The target was a phosphopantetheine-binding protein from Streptomycetaceae, possibly a single domain of it: MSTDRSVEEIVKAAWCSVLGVEVASPDDDFFESGGHSFAAMQLMTKVEAALPISFPLDLLFDGPLKTVIEECETRLGTKAS

The starting binder was a nanobody (VHH): QVQLVESGGGSVQAGGSLRLSCAASGYTSSIIDMGWFRQAPGKEREGVAALERGNRRTYYADSVKGRFTVSLDNAKNTVYLQMNSLKPEDTALYYCAALARYPRGPGRPYYELYWGQGTQVTVSA

Modelled complex:
């Protein structure tokens, strides 16, 4: 389980998995990509299993994927500090 | 704050049935979705089933589709998971989950995911 995957790789993999898509782009919107609340809960669970952070659900619902990734990176950096 | 209490777990033989219940208390009007996750030893927690409160739309993991049914009693703030045709692979600790949405003045709303303590389901071959 312990691979040296970046935050971006982890979040994109979870995104693709729960939405059933093969590619995730930085400007993608969760709901426009077929997202719903069950998929959001699954995404949060997958990311939190891989990273010791609280997943930013508010940004997932309102912003593009890149904003979600950036916030996850920030939270991981704050946790490590 | 939302508290979730699961019940109905137990041991059954393969092919059997169980019905799980999850009662929500606290700020239950903020709950927009309720559902079930499970975790077997040595595995990641996985989604099982969920129900959206507003539109009553349901979602199921492929591995349980056709065998499990999620339902909601709004009057009791209780979500149920009817599990039929149980298999040894369904053995896991089952968690109730509730997604709450809270308004925030001029800002975007915030969301919180609440978990119960889990109820064990064990299916013998």
């Amino acid at each position: 389980m312990s691979t040296d995957r970046s935050v971006e790789e982890i979040v994109k993999a979870a995104w693709c998995s729960v939405l059933g898509v093969e590619v995730a782009s930085p400007d993608d919107d969760f709901f426009e990509s077929g997202g719903h609340s069950f998929a959001a809960m699954q995404l949060m669970t997958k990311v939190e299993a891989a990273l010791p952070i609280s997943f930013p659900l508010d940004l997932l619902f309102d912003g593009p994927l890149k904003t979600v990734i950036e916030e996850c990176e920030t939270r991981l950096g704050t946790k490590a500090s | 704050q939302v508290q979730l209490v699961e019940s109905g777990g137990g041991s059954v033989q393969a092919g059997g049935s169980l019905r799980l219940s999850c009662a929500a208390s606290g700020y239950t009007s903020s709950i927009i979705d309720m559902g079930w996750f499970r975790q077997a030893p040595g595995k990641e927690r996985e989604g099982v089933a969920a129900l959206e409160r507003g539109n009553r739309r349901t979602y199921y993991a492929d591995s349980v589709k056709g065998r499990f049914t999620v339902s909601l009693d709004n009057a009791k703030n209780t979500v149920y998971l009817q599990m039929n045709s149980l298999k040894p692979e369904d053995t896991a600790l089952y968690y109730c989950a509730a997604l709450a949405r809270y308004p925030r003045g001029p800002g975007r709303p915030y969301y919180e995911l609440y978990w119960g303590q889990g109820t064990q389901v064990t299916v013998s071959a």

Residues are numbered sequentially along each chain, not by an antibody scheme. All structures and binding outcomes here were computed, and none was measured.

The site was mostly helical. One stretch of the target presented His36, Ser37, Phe38, Met41, Gln42, Met44 and Thr45, and another presented the hydrophobic Leu57 and Phe61 beside the acidic Asp58 and Asp62. The nanobody met the first with its three binding loops (CDR1 to CDR3) and framework Phe37, and the second with CDR3 alone. The starting sequence served as the first working design.

## Candidate 1: L99A + Y110L

In the binder's CDR3, Leu99 rested against target Phe61, while Tyr110 grazed target Asp58. With both replaced, the candidate was expected to be a weaker binder. Ala99 only brushed target Ser37 and Phe61, and Leu110 found no lasting partner. The nanobody shifted, and its Arg108 traded a salt bridge with target Asp62 for one with Asp29. Alanine was probably too short to fill leucine's place.

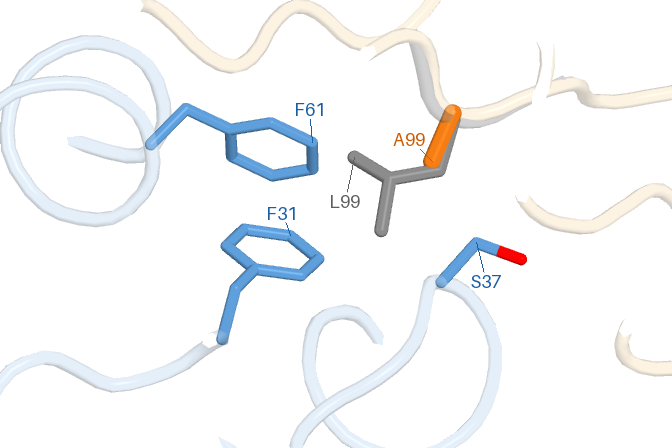
L99A near target Phe31, Ser37 and Phe61, with the old binder laid onto the new pose, the old side chain gray, the new one orange and target residues blue. Each close-up shows one of several predicted models, with close polar atoms joined by dashes; some don't hold up in repeat predictions, and the text doesn't count them.

## Candidate 2: D33R + L99Y

Arginine replaced CDR1's Asp33, which hydrogen-bonded to target Ser37, and tyrosine replaced Leu99 beside target Phe61. By the model, this candidate was far less likely to bind. It could not be placed reliably on the target, so there were no contacts to interpret. Two larger side chains may have crowded the interface.

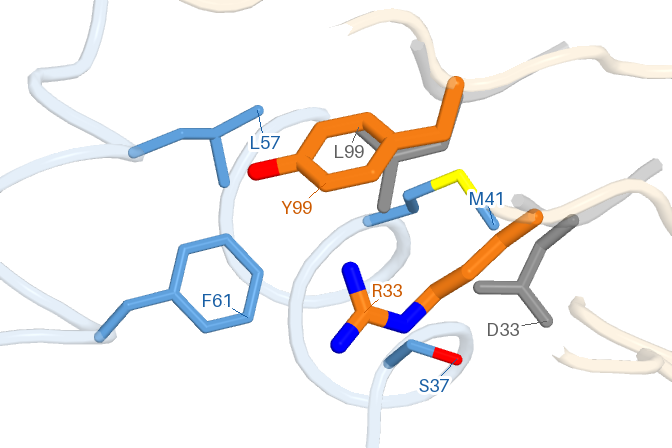
D33R + L99Y with target Ser37, Met41, Leu57 and Phe61.

## Candidate 3: Y59F + P109A

Tyr59 in CDR2 lay against target His36 and Phe38, and Pro109 in CDR3 skimmed target Asp58 and Asp62. Replacing them left predicted binding about the same, and the working design stood. Phe59 kept both of tyrosine's contacts, suggesting that the hydroxyl was dispensable. Ala109 still brushed target Asp58, while binder Arg108 lost its salt bridge.

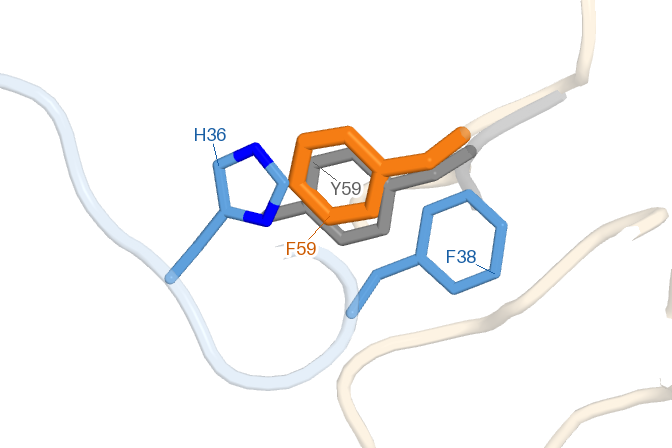
Y59F beside target His36 and Phe38.

## Candidate 4: G105P + Y110V

Both replacements fell in CDR3, where Gly105 had no regular target contact and Tyr110 only grazed target Asp58. The result was expected to be a stronger binder and became the working design. Neither Pro105 nor Val110 held on to the target, so contacts did not explain the gain. Proline and the branched valine both restrict backbone motion, and either might have steadied the loop.

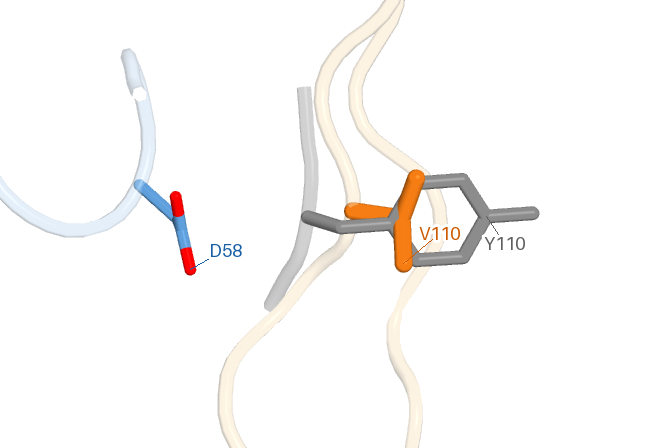
Y110V near target Asp58.

## Candidate 5: R108K + Y111F

In the new working design, CDR3's Arg108 touched target Asp58 and Leu59 and formed a salt bridge with Asp62. Binder Tyr111 lay across target Leu57, Asp58 and Phe61. These two conservative replacements made binding less likely, by the model. Lys108 kept only the Asp62 interaction. Phe111 hydrogen-bonded to target Asp58 through its backbone but packed only against Phe61, and binder Glu52 lost a hydrogen bond to target Ser37. Thinner packing at either replaced position may have been responsible.

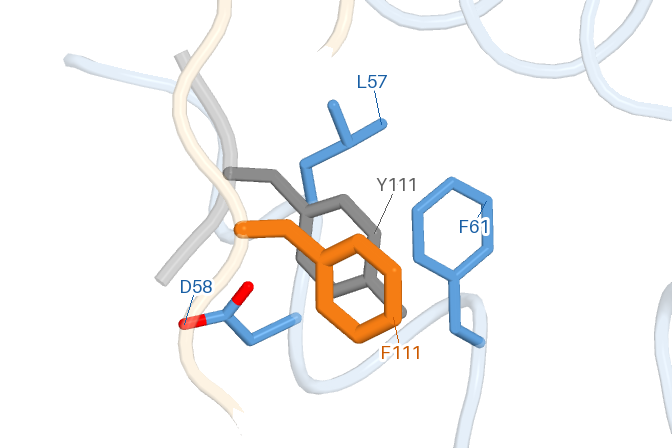
Y111F with target Leu57, Asp58 and Phe61.

## Candidate 6: Y59V + L99F

Valine replaced binder Tyr59, the partner of target His36 and Phe38. Phenylalanine replaced binder Leu99, which now leaned on target Met41. A much weaker binder was predicted. Val59 reached only Phe38, and Phe99 met target Ser37 and Phe61 instead of Met41. Losing a ring at 59, forcing one in at 99, or both could have spoiled the fit.

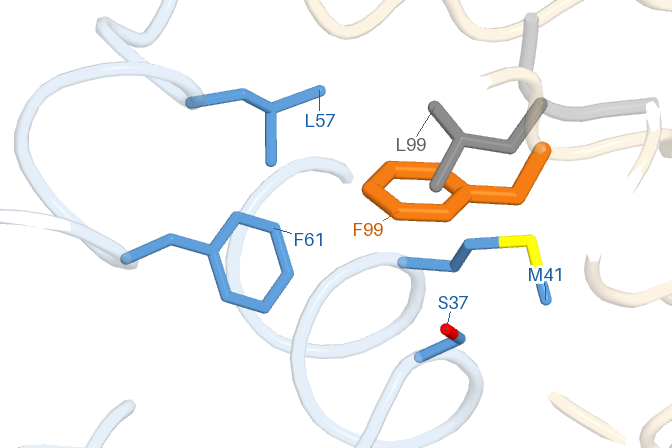
L99F among target Ser37, Met41, Leu57 and Phe61.

## Candidate 7: Y111N + L113Q

Polar amides replaced two CDR3 residues: Tyr111, which covered target Leu57, Asp58 and Phe61, and Leu113, which sat against target Met41 and Met44. The model rated this candidate less likely to bind. Asn111 kept Phe61 and hydrogen-bonded to Asp58 through both side chain and backbone, but let go of Leu57. Gln113 retained only Met44. The added hydrogen bonds apparently did not repay the lost hydrophobic contact.

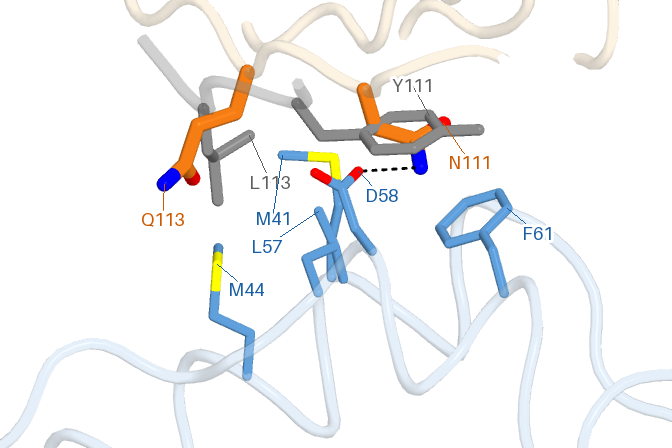
Y111N + L113Q with target Met41, Met44, Leu57, Asp58 and Phe61.

## Candidate 8: D33L + L99G

Binder Asp33, hydrogen-bonded to target Ser37, became leucine, and binder Leu99, against target Met41, became glycine. This pair was expected to give a far weaker binder. Leu33 touched both Ser37 and Met41 but lacked the hydrogen bond, and Gly99 made no lasting contact. A new salt bridge from binder Glu44 to target Lys46 did not rescue the design. Glycine probably left a hollow and may also have loosened CDR3.

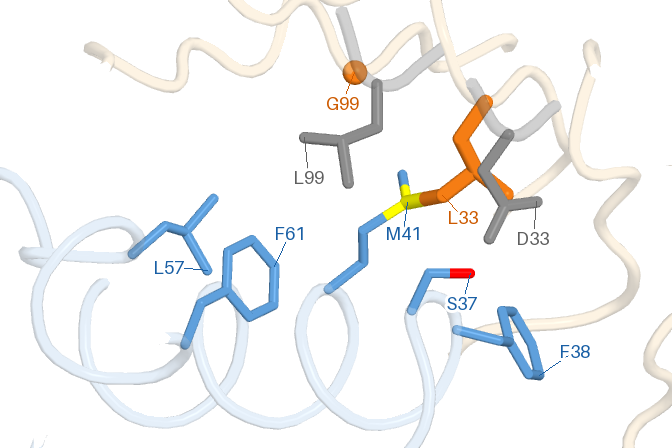
D33L + L99G with target Ser37, Phe38, Met41, Leu57 and Phe61.

## Candidate 9: Y59T + L113N

Small polar residues replaced binder Tyr59, next to target His36 and Phe38, and binder Leu113, next to target Met41 and Met44. Binding became less likely in the model. Thr59 held Phe38 but lost His36, as valine had. Asn113 touched target Met44 and Leu57 but left Met41. Either loss could have mattered, and this pair alone could not separate them.

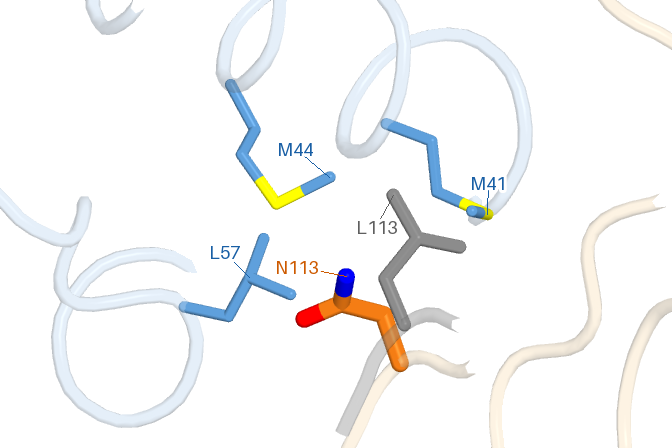
L113N near target Met41, Met44 and Leu57.

## Candidate 10: L99H + P109H

Histidine went into CDR3 twice, at Leu99, which contacted target Met41, and at Pro109, on the fringe of target Asp58 and Asp62. The candidate was far less likely to bind, by the model, and no trustworthy arrangement of the complex emerged. A polar ring plausibly suited the hydrophobic surroundings of position 99 poorly, though His109 may have contributed.

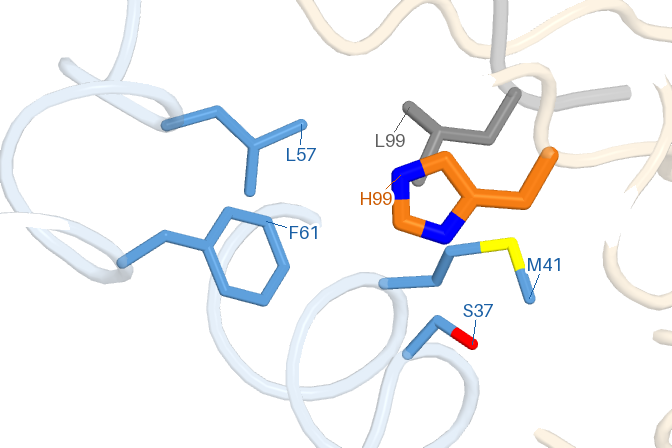
L99H with target Ser37, Met41, Leu57 and Phe61.

## Candidate 11: Y59F + L99I

Binder Tyr59, on target His36 and Phe38, lost its hydroxyl, while binder Leu99, on target Met41, became its isomer. The prediction was for a weaker binder. Phe59 kept its partners and Ile99 reached target Ser37, Met41 and Phe61, but binder Phe37 came away from target Phe38 and binder Glu52 lost its hydrogen bond. Since Y59F had seemed harmless in candidate 3, isoleucine was the likelier cause. Its branch sits closer to the backbone and may have nudged neighbouring contacts apart.

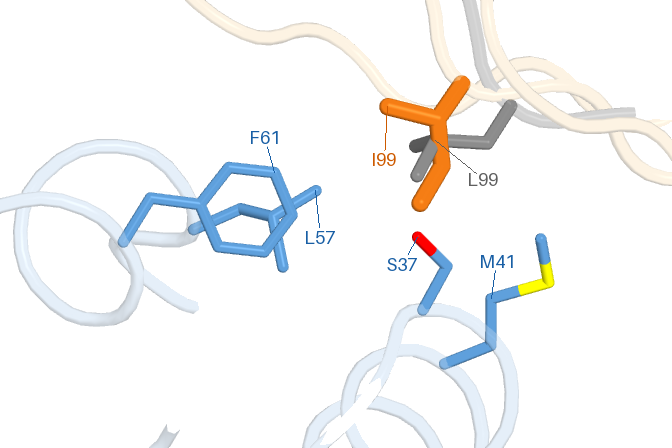
L99I among target Ser37, Met41, Leu57 and Phe61.

## Candidate 12: D33F + P109R

Phenylalanine replaced binder Asp33, the hydrogen-bond partner of target Ser37, and arginine replaced binder Pro109, which lightly met target Asp58 and Asp62. By the model, the candidate was less likely to bind. Phe33 spread over target Ser37, Phe38 and Met41 without the hydrogen bond, and binder Phe37 lost its hold on Phe38, perhaps displaced by the new ring. Despite its complementary charge, Arg109 merely grazed Asp62.

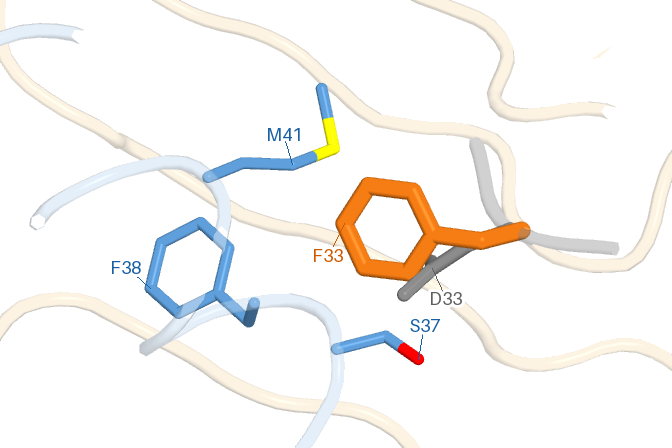
D33F beside target Ser37, Phe38 and Met41.

## Candidate 13: A50Y + Y59F

Both replaced CDR2 residues, Ala50 and Tyr59, touched target Phe38, and the latter also touched His36. The candidate was expected to bind more weakly. Tyr50 reached target Ser37, Phe38 and Met41, and Phe59 kept the old contacts. However, binder Asp33 lost its packing against Ser37, and binder Glu52 its hydrogen bond there. The bulky Tyr50 probably intruded on an already occupied space.

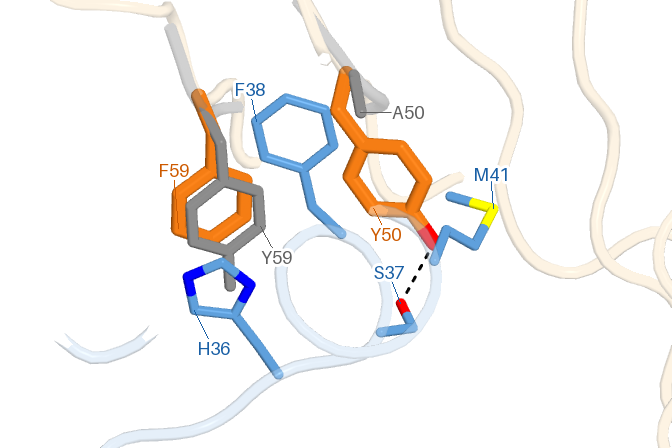
A50Y + Y59F with target His36, Ser37, Phe38 and Met41.

## Candidate 14: A50T + R108Y

Binder Ala50, against target Phe38, became threonine. Binder Arg108, which spanned target Asp58, Leu59 and Asp62, became tyrosine. Modelled binding was much less likely. Thr50 still met Phe38, but Tyr108 touched only Asp62, with no salt bridge, and binder Tyr111 slipped off target Leu57. Removing a positive charge from this acidic patch was a plausible cost, as was added bulk at 50.

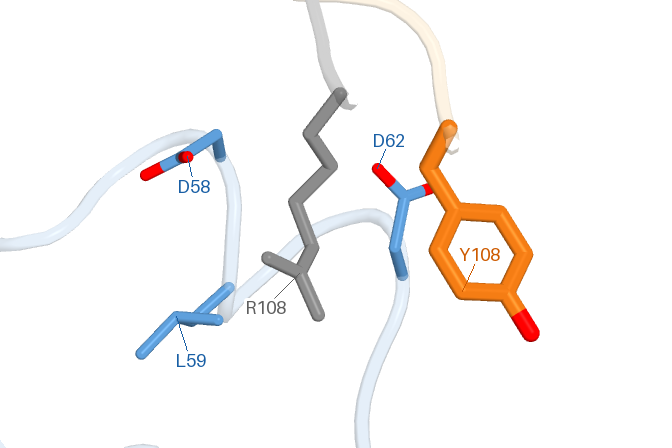
R108Y near target Asp58, Leu59 and Asp62.

## Candidate 15: D33T + R104L

Threonine replaced binder Asp33, which hydrogen-bonded to target Ser37, and leucine replaced CDR3's Arg104, which had no stable target partner. Expected to be a stronger binder, this candidate became the working design. Thr33 kept the hydrogen bond and added contact with target Met41. Binder Glu52 gained a hydrogen bond to the Ser37 backbone, although binder Arg108 lost some packing and its bridge to target Asp62. Threonine's hydroxyl and methyl probably suited a spot between serine and methionine, but Leu104, still out of contact, may have helped indirectly.

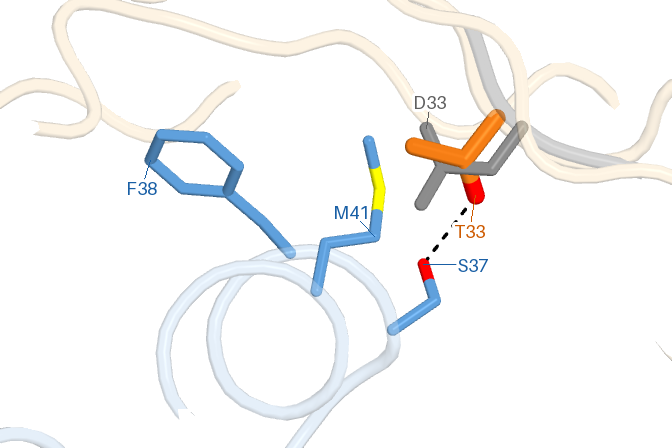
D33T beside target Ser37, Phe38 and Met41.

## Candidate 16: G54A + L113N

Gly54 in CDR2 made no persistent target contact, while binder Leu113 lay against target Met41 and Met44. With both replaced, the model found binding about as likely as before, and neither change was kept. Ala54 stayed clear, Asn113 held only Met44, and binder Arg108 regained its bridge to target Asp62. This tolerance hinted that Y59T had been the greater problem in candidate 9, although the working design had since changed.

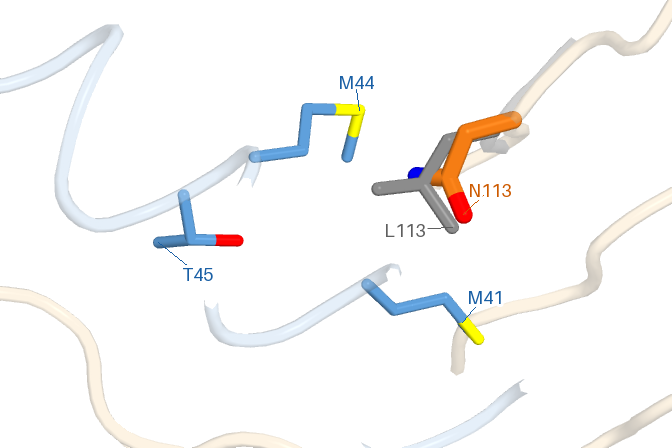
L113N with target Met41, Met44 and Thr45.

## Candidate 17: A97M + Y111H

At the base of CDR3, Ala97 just reached target Met41, and further along, Tyr111 covered target Leu57, Asp58 and Phe61. Their replacement was expected to yield a far weaker binder. Met97 settled against Met41 while binder Thr33 lost that contact, suggesting competition for space. His111 kept Phe61 and hydrogen-bonded to Asp58 but, like phenylalanine and asparagine before it, gave up Leu57. Both changes may have cost something.

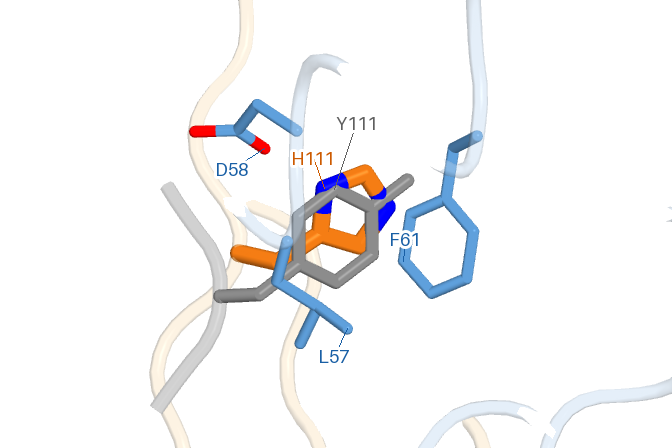
Y111H with target Leu57, Asp58 and Phe61.

## Candidate 18: P106G + E112K

These replacements removed a proline and reversed a charge in CDR3, where neither Pro106 nor Glu112 consistently met the target. Expected binding was essentially unchanged, so the working design stayed. The new residues also remained out of contact, though binder Arg108 picked up target Asp58 and a bridge to Asp62. Both positions appeared tolerant.

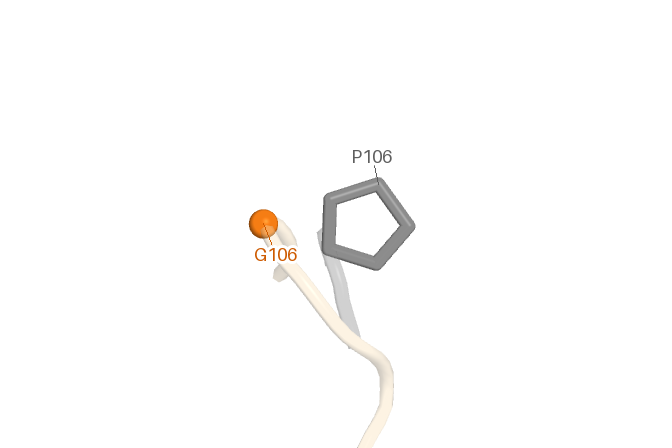
P106G, with no target residue close enough to draw.

## Candidate 19: R53K + G54A

Lysine and alanine replaced CDR2's Arg53 and Gly54, neither of which had a regular target partner. The candidate was about as likely to bind, by the model, and was not adopted. Lys53 and Ala54 likewise stayed off the target, which probably explained the lack of effect.

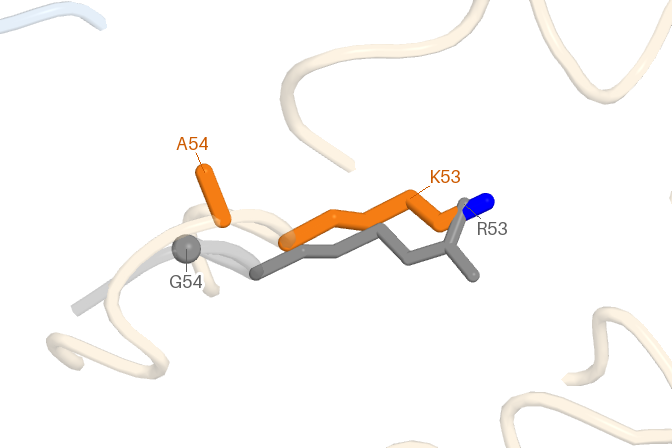
R53K + G54A, with no target residue near enough to show.

## The final design

The best design overall was candidate 15, carrying D33T + R104L + G105P + Y110V: QVQLVESGGGSVQAGGSLRLSCAASGYTSSIITMGWFRQAPGKEREGVAALERGNRRTYYADSVKGRFTVSLDNAKNTVYLQMNSLKPEDTALYYCAALARYPLPPGRPVYELYWGQGTQVTVSA

It was expected to be a far stronger binder than the starting nanobody, with moderate confidence in its predicted interface. Of its new residues, only Thr33 steadily touched the target.

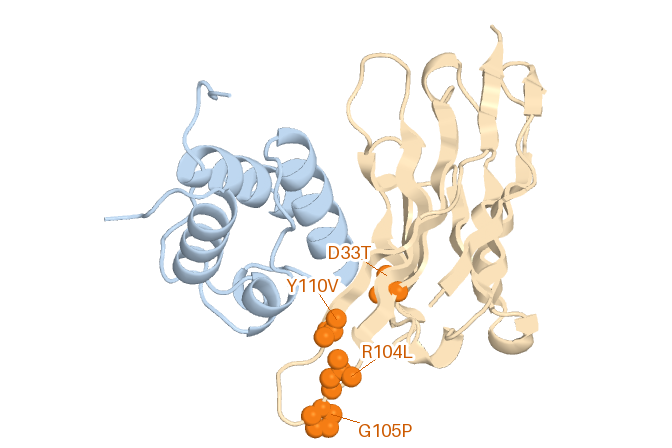
The whole final complex, with the target pale blue, the binder pale orange and side chains that differ from the start as orange spheres.

## What the predictions favored

Because replacements came in pairs, preferences at single positions remained inferences. Around target Ser37, the predictions favored hydrogen bonding from a small polar residue at binder position 33, best seen with threonine, and from Glu52. Target Phe38 was best enclosed by binder Phe37, a small Ala50 and an aromatic ring at 59 that also reached target His36. At the edge, framework Glu44 paired with target Lys46, and framework Arg45 rested on target Thr45.

In CDR3, the model favored leucine at 99, between target Met41 and Phe61, and tyrosine at 111, the only residue tried there that packed against target Leu57. Arginine was preferred at 108, near target Asp58 and Asp62, though its salt bridge varied and went to Asp58 in the final model. Binder Leu113 covered target Met41 and Met44 but appeared more forgiving.

The predictions argued against any of the tested substitutes for binder Leu99 or Tyr111, against bulk at 33, 50 or 97, and against removing the ring at 59 or the charge at 108. They favored keeping this close-fitting core intact, since extra contacts often came at the expense of existing ones.